# Mutating a nanobody against a plant leucine-rich repeat protein

The target is a leucine-rich repeat-containing N-terminal plant-type domain-containing protein from the 50 kb inversion clade.

Target sequence: MRLLFFYVFFVGLKPSLATNILGNETDVIALLRFKESISNDPYGVLSSWNASSHFCNWHGITCSIKHQRVQQLSLQQCQLHGTISPYIGNLSFLRTLNLASNSFYGEIPGR

Starting nanobody (VHH), numbered sequentially along the chain: DVQLVESGGGLVQPGGSLRLSCAASESISSWLLMAWYRQGPGEQRELVAVIYSDGGTLYADSVKGRFTISRDNAKNMVYLLMSNLRPEDTAVYYCNRFLRSPWGQGTQVTVSS

A model of the two together, with the target as the first chain:
Amino acid sequence: MRLLFFYVFFVGLKPSLATNILGNETDVIALLRFKESISNDPYGVLSSWNASSHFCNWHGITCSIKHQRVQQLSLQQCQLHGTISPYIGNLSFLRTLNLASNSFYGEIPGR
Amino acid sequence: DVQLVESGGGLVQPGGSLRLSCAASESISSWLLMAWYRQGPGEQRELVAVIYSDGGTLYADSVKGRFTISRDNAKNMVYLLMSNLRPEDTAVYYCNRFLRSPWGQGTQVTVSS
Repeated sequence: MRLLFFYVFFVGLKPSLATNILGNETDVIALLRFKESISNDPYGVLSSWNASSHFCNWHGITCSIKHQRVQQLSLQQCQLHGTISPYIGNLSFLRTLNLASNSFYGEIPGR
Repeated sequence: DVQLVESGGGLVQPGGSLRLSCAASESISSWLLMAWYRQGPGEQRELVAVIYSDGGTLYADSVKGRFTISRDNAKNMVYLLMSNLRPEDTAVYYCNRFLRSPWGQGTQVTVSS
């Protein structure tokens, strides 16, 4: 039941990749590089960041409707540990970044 | 449209090795990433490994240290070298740019004693 519902939901909401292939690749690479820099994810919030769904359906990600580009990355209070990947700077449509109440260390990338 | 053809699957015993190949119908040199996915019986398709255009790689935790992704841009090929195979690696394996239709037919890997 849960798996079938998940499949139907993804099929019905999956955006067309043909409309922005380069932007889509740039955004997904930035998000995957960000996931790489996380050394501990005790609540498993990044487990939804996987190939079974488009990144616009990943936990903490909100995309612009018109462009299907990452507009918001919000992962507050997730007890994430690690560094913040500089690749986040490649999210050129990002308007909101909220990583508050986590255990990140090292330098914070620009904007 | 781009055609991707997976090959190299088969039946192998636990601890064995296989090399999967992915042939693309067009040049892959401008692609920013390529990935291998797998789908086990009754499971969702999951990301196994990624190779970026700069040569960087990412692996699922379940395959780290056992699988190696590589690409040969001159031959338009992406490879997945799988070693120390386990029964839980049994799946249909697909290559893809990233969730981009159409998917290939995949290649079956079965790890069984």

All structures and mutation effects described here come from computation, and none has been measured experimentally.

## The CDRs along the target helix

The first candidate combines Asp54Ser and Leu58Val in the binder's CDR2, and it ranks worse than the starting design, which remains the incumbent. Originally, Asp54 forms a salt bridge with target Arg33, while Leu58 rests against target Leu32 and Glu36. The mutant has no reliable pose to inspect. Losing a charge pair and shortening a hydrophobic side chain are both plausible costs.

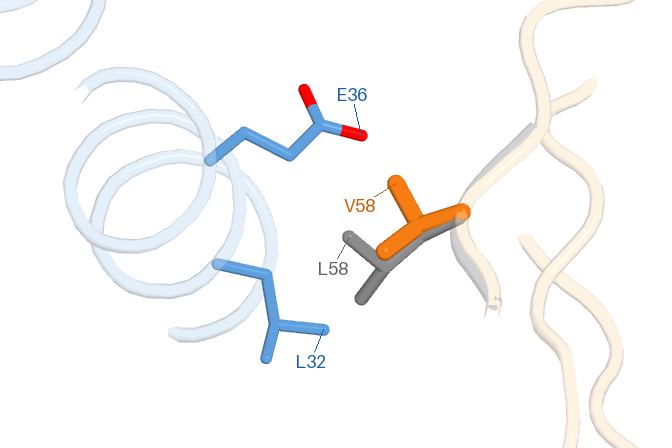
Leu58Val overlaid on the incumbent's pose, with the old side chain gray, the new one orange, and target Leu32 and Glu36 blue. Only one of the repeated predictions is pictured each time, with dashes for its possible hydrogen bonds; a bond that most other predictions lack is treated as absent in the text.

In CDR3, Arg97Trp with Arg100Tyr is expected to hurt. The incumbent's Arg97 makes a salt bridge to target Glu25, and Arg100 lies against target Ile21. Where the aromatic replacements would sit is uncertain, but they remove two positive charges near an acidic residue, which may explain the loss.

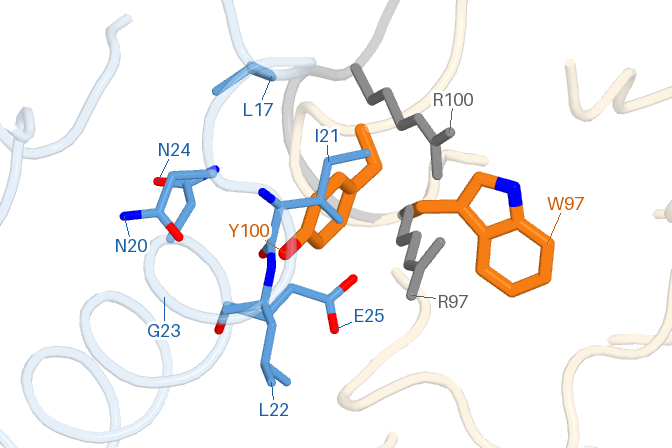
Arg97Trp and Arg100Tyr placed on the incumbent's pose, near target Ile21, Leu22 and Glu25.

Pairing Leu32Arg in CDR1 with Tyr52Trp in CDR2 sends computed binding down. Binder Leu32 normally touches target Glu25 and Ile29, with a backbone hydrogen bond to Glu25, and Tyr52 lies against target Ile29 and Arg33. With no dependable structure for the mutant, this candidate alone cannot distinguish the effect of the new charge from that of the larger ring.

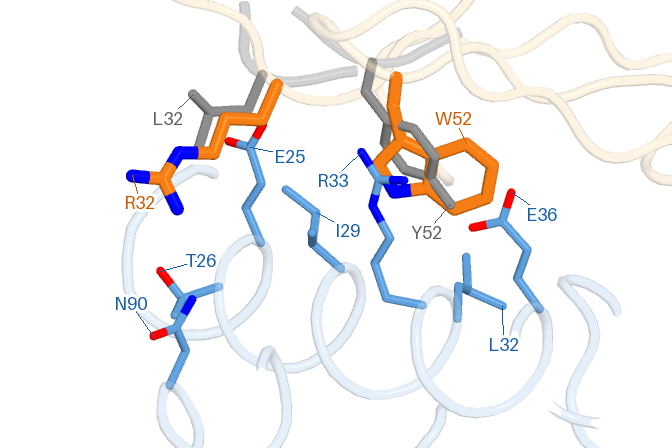
Leu32Arg and Tyr52Trp with target Glu25, Thr26, Ile29 and Arg33.

Leu32Arg alone ranks about level with the incumbent and is not kept. The arginine still touches target Glu25 and Ile29, but exchanges the backbone hydrogen bond to Glu25 for contact and a hydrogen bond with target Thr26. Binder Asp54 also gains a hydrogen bond to target Tyr87. Since arginine is tolerated, the bulky Trp52 is the likelier problem in the previous pair.

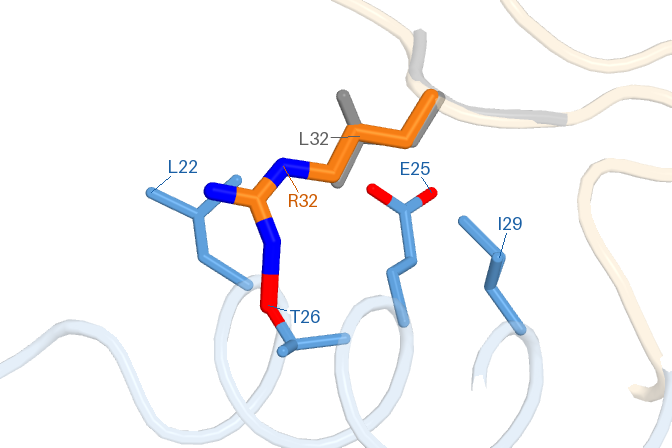
Leu32Arg beside target Leu22, Glu25, Thr26 and Ile29.

Tyr52Phe with Leu99Arg in CDR3 is predicted to be tolerated, with no gain to displace the incumbent. Phe52 keeps the contacts with target Ile29 and Arg33, suggesting that the tyrosine hydroxyl is dispensable. Arg99 touches target loop residues Ala51 and Ser53, as leucine does, and adds a hydrogen bond to the Ala51 backbone. The bond from binder Asp54 to target Tyr87 appears too, so extra hydrogen bonds do not automatically improve a design.

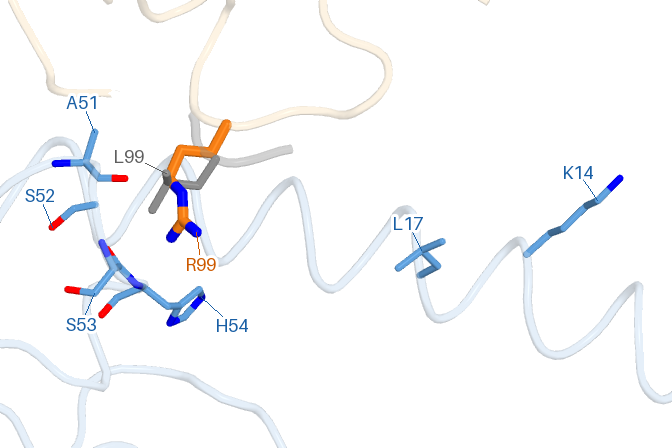
Leu99Arg next to target Ala51, Ser52, Ser53 and His54.

The CDR2 pair Val50Leu and Tyr52Arg scores below the incumbent. Binder Val50 has no consistent target contact, whereas Tyr52 covers target Ile29 and Arg33. The mutant cannot be placed with confidence. An arginine facing Arg33 could be repelled, although the larger residue at position 50 might also disturb its neighbours.

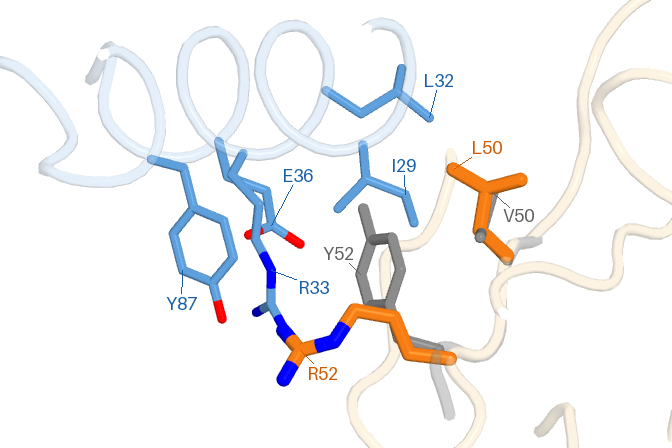
Val50Leu and Tyr52Arg overlaid on the incumbent's pose, with target Ile29, Leu32, Arg33 and Glu36.

Asp54Gly plus Leu99Tyr is predicted to be damaging. Glycine removes the carboxylate that pairs with target Arg33, and tyrosine puts a large ring where leucine meets target Ala51 and Ser53. No clear binding geometry emerges. The missing salt bridge is a suspect shared with the first candidate, but both cases involve a second mutation.

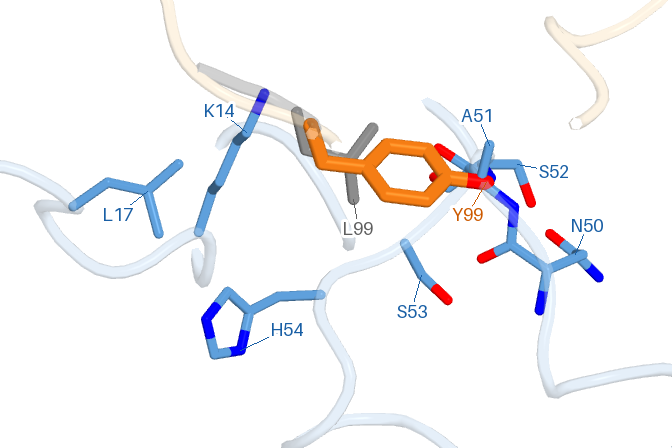
Leu99Tyr set on the incumbent's pose, near target Asn50, Ala51, Ser52 and Ser53.

With Tyr52Leu and Leu58Thr, the design ranks worse. Between them, the original side chains cover target Ile29, Leu32, Arg33 and Glu36 along one helix face. The smaller replacements may cover that surface less well, though the modelled complex is too uncertain to show it.

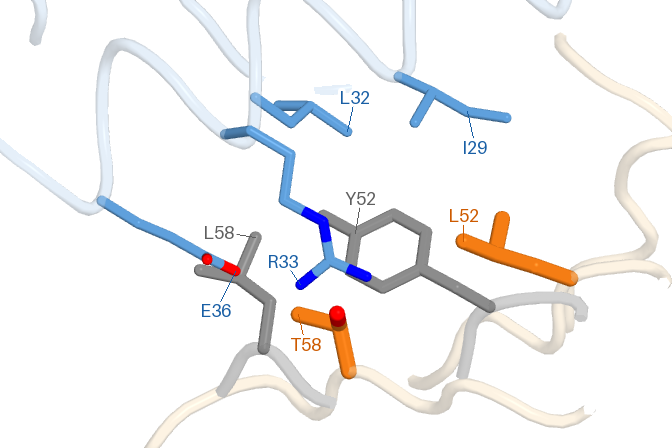
Tyr52Leu and Leu58Thr with target Ile29, Leu32, Arg33 and Glu36.

## CDR3 between target Glu25 and the Ala51 loop

Arg97Phe, as a single mutation, lowers computed binding. Phenylalanine cannot reproduce the arginine's salt bridge to target Glu25, and the mutant lacks a trustworthy pose. Together with the Arg97Trp pair, this suggests that a flexible, positive side chain suits this spot in the starting design better than an aromatic ring.

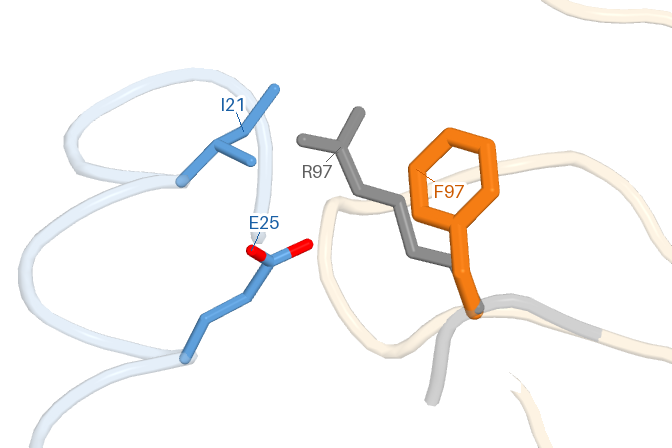
Arg97Phe superimposed on the incumbent's pose, beside target Ile21 and Glu25.

Tyr52Phe together with Phe98Trp ranks better and becomes the incumbent. Phe98 touches only target Val28, while tryptophan reaches target Val28, Leu32, Ala51 and Trp58. Phe52 keeps target Ile29 and Arg33 and adds target Leu32. Elsewhere, binder Asp54 gains the hydrogen bond to target Tyr87, and framework Leu47 loses contact with target Ala51. A reasonable reading is that the larger indole fills a hydrophobic patch between helix and loop, but Phe98Trp is not tested alone, so the gain belongs to the pair.

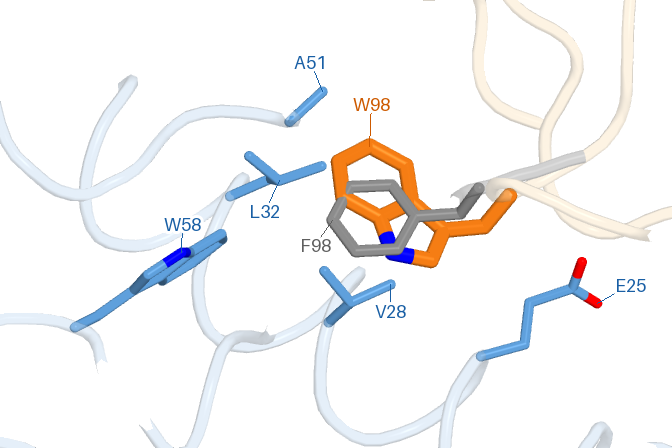
Phe98Trp among target Glu25, Val28, Leu32, Ala51 and Trp58.

Adding Met34Val in CDR1 and Leu99Gln in CDR3 is expected to help, and both are carried forward. Leu99 only grazes target Ala51 in the incumbent, whereas glutamine sits against it and hydrogen-bonds to its backbone. Binder position 34 has no regular target contact before or after. Binder Leu58 picks up target Lys35, and Arg97 loses its salt bridge to target Glu25, so that particular pairing is evidently not essential in every background.

A neutral amide is a good partner for exposed loop backbone. However, Arg99 also bonds there in a candidate that gains nothing, and Val34 could act indirectly, so the hydrogen bond is at best a partial explanation.

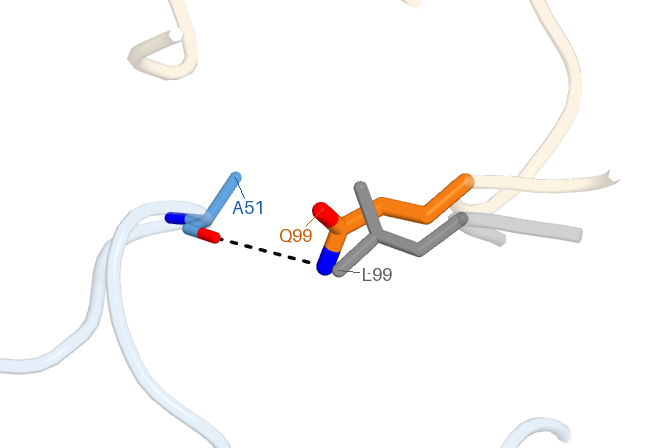
Leu99Gln beside target Ala51.

## The helix face from target Glu25 to Glu36

Leu33Ser in CDR1 scores far below the new incumbent. Leucine lies against target Ile29, while serine instead hydrogen-bonds to target Glu25, and the nanobody moves. Binder Tyr37 loses target Ala51, Phe52 loses target Arg33, and Leu58 loses target Leu32. New contacts form from binder Leu47, Phe52 and Leu58 to target Ala51, Val28 and Asn50, respectively. The leucine probably helps hold the binder in register on the helix, a job that a small polar residue does poorly.

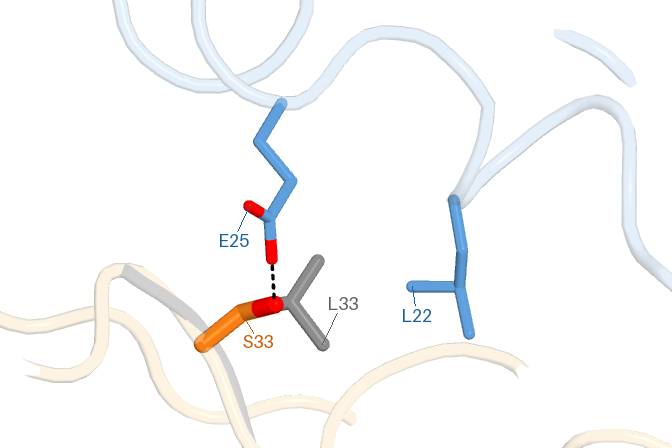
Leu33Ser near target Leu22 and Glu25, with the old binder overlaid on the new pose.

Computed binding drops sharply with Phe52Met and Asp54Tyr. In this incumbent, Phe52 contacts target Leu32, Arg33 and Glu36, and Asp54 pairs with that same arginine. The mutant has no well-defined placement, plausibly because Arg33 loses both a flat neighbour and a complementary charge.

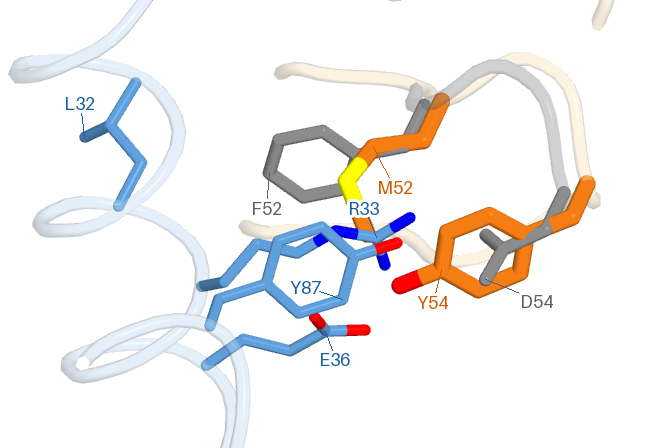
Phe52Met and Asp54Tyr placed on the incumbent's pose, with target Leu32, Arg33, Glu36 and Tyr87.

Leu32Ile leaves the ranking essentially unchanged, and the incumbent stays. Either isomer touches target Ile29, which fits a conservative swap. Neighbouring binder Leu33 loses its own contact with Ile29 at no evident cost, so the effect of Leu33Ser probably involves more than that contact.

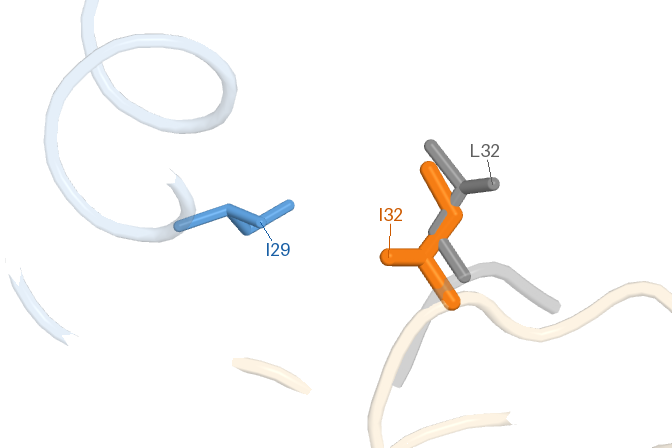
Leu32Ile next to target Ile29.

Phe52Leu combined with Arg100Gly is predicted to be severely damaging. Phe52 supplies the ring against target Leu32, Arg33 and Glu36, and in this incumbent it is Arg100 that forms a salt bridge with target Glu25. The candidate removes both features, and glycine may also loosen CDR3. Its pose is unresolved, and the blame cannot be divided.

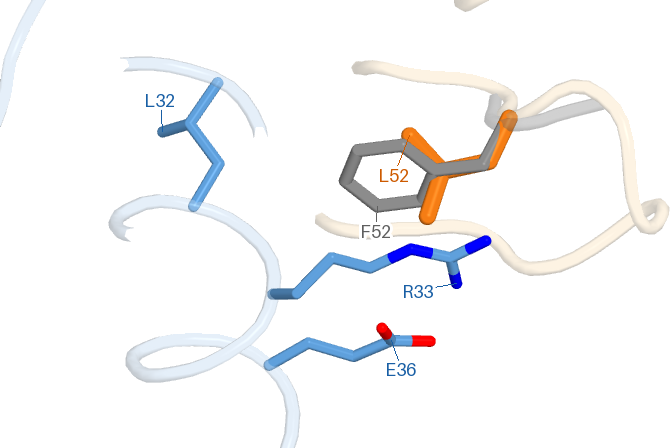
Phe52Leu overlaid on the incumbent's pose, facing target Leu32, Arg33 and Glu36.

Asp54Ala by itself ranks far worse. Alanine deletes the carboxylate that pairs with target Arg33, and no convincing complex is predicted. With no accompanying mutation, this is the cleanest evidence that Asp54 matters, most likely through its salt bridge. It agrees with the losses in the pairs that put serine, glycine or tyrosine here.

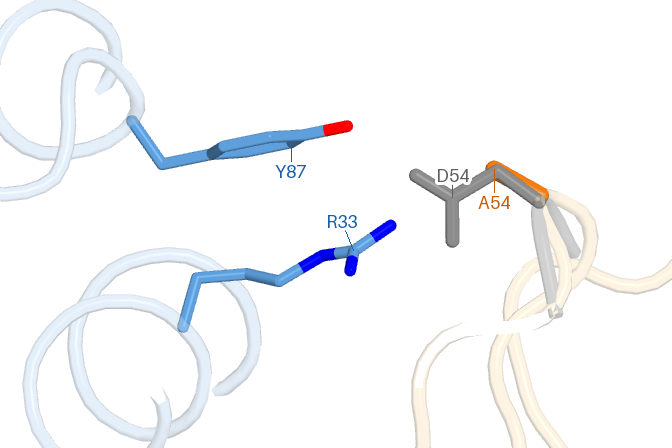
Asp54Ala set on the incumbent's pose, with target Arg33 and Tyr87.

The combination of Phe52His and Arg100Lys is expected to hurt badly. Histidine offers a smaller, more polar ring where phenylalanine meets target Leu32, Arg33 and Glu36. Lysine keeps the charge that Arg100 presents to target Glu25, but lacks the guanidinium group's hydrogen-bonding geometry. Either difference could matter, and the mutant's contacts are too uncertain to say which.

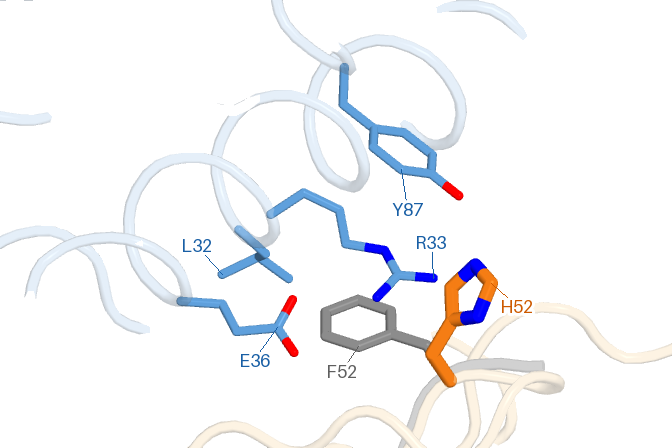
Phe52His superimposed on the incumbent's pose, near target Leu32, Arg33, Glu36 and Tyr87.

Leu32Arg, made on the current incumbent, scores above it and is kept. Leucine here touches only target Ile29. The longer arginine retains that contact and reaches target Thr26, lying against it and forming a hydrogen bond, while framework Gln44 gains contact with target Ser52. The same mutation is neutral in the starting design, where it costs a backbone hydrogen bond to target Glu25. Here there is no such bond to give up, which may be why the result differs.

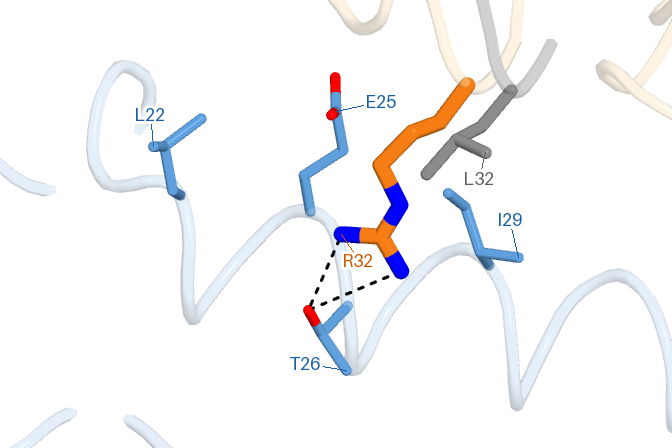
Leu32Arg with target Leu22, Glu25, Thr26 and Ile29.

Phe52Leu alone sends computed binding far down and is not retained. Leucine keeps target Leu32 and Arg33 but loses the contact that phenylalanine now makes with target Ile29, and the nanobody repositions. Binder Arg32, Tyr37 and Gln44 no longer rest against target Thr26, Ala51 and Ser52, respectively. Binder Leu47 gains target Leu22 and Ala51, while Asp54 ends up near the like charge of target Glu36. The phenyl ring thus appears to set the orientation of the wider interface.

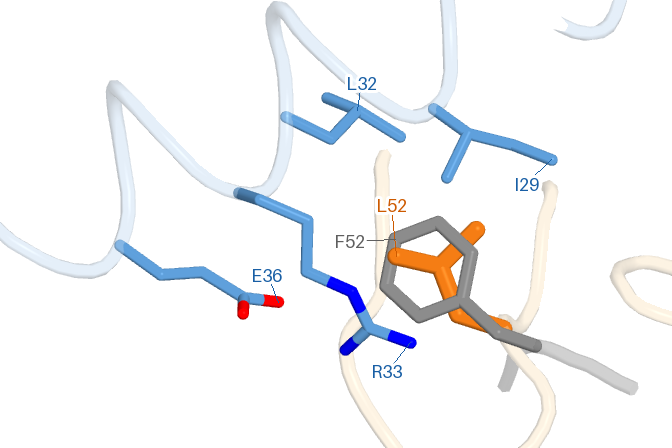
Phe52Leu beside target Ile29, Leu32, Arg33 and Glu36.

## The interface as a whole

The best design carries Leu32Arg, Met34Val, Tyr52Phe, Phe98Trp and Leu99Gln. It ranks far better than the start, and its interface is predicted with moderate confidence.

Final sequence: DVQLVESGGGLVQPGGSLRLSCAASESISSWRLVAWYRQGPGEQRELVAVIFSDGGTLYADSVKGRFTISRDNAKNMVYLLMSNLRPEDTAVYYCNRWQRSPWGQGTQVTVSS

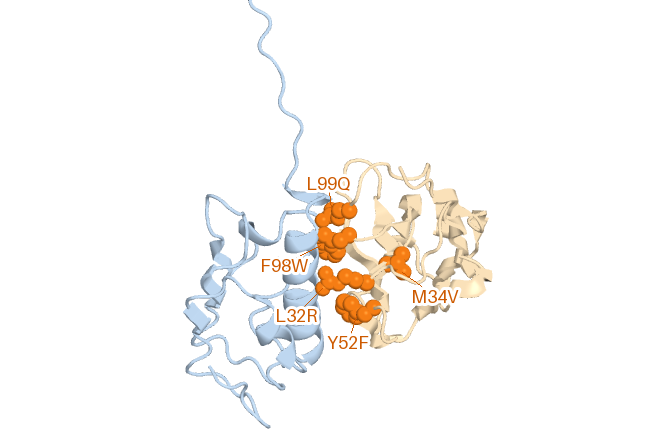
The whole final complex, with the target pale blue, the binder pale orange, and side chains that differ from the start as orange spheres.

The predictions favor hydrophobic coverage of target Val28, Ile29 and Leu32, with complementary charges on either side. At binder position 52, they prefer a six-membered aromatic ring, phenylalanine or tyrosine. Leucine is damaging on its own, and tryptophan, arginine, methionine and histidine each appear only in pairs that rank worse. Binder Leu33 and Leu58 extend the coverage, and Trp98, which arrives together with Phe52, spans from the helix to target Ala51 and Trp58.

Around that core, the predictions favor an acid at binder position 54 for target Arg33 and a CDR3 arginine for target Glu25, supplied by Arg97 at the start and Arg100 at the end. Long hydrogen-bond donors suit the rim: Arg32 reaches target Thr26, with a benefit that depends on the background, and Gln99, introduced with Val34, meets the backbone of target Ala51. Framework Tyr37, Gln44 and Leu47 also engage that target loop.

The changes to avoid, by these predictions, are removing the charge of Asp54, swapping Arg97 for an aromatic residue, making Leu33 small and polar, and giving up the phenyl ring at position 52.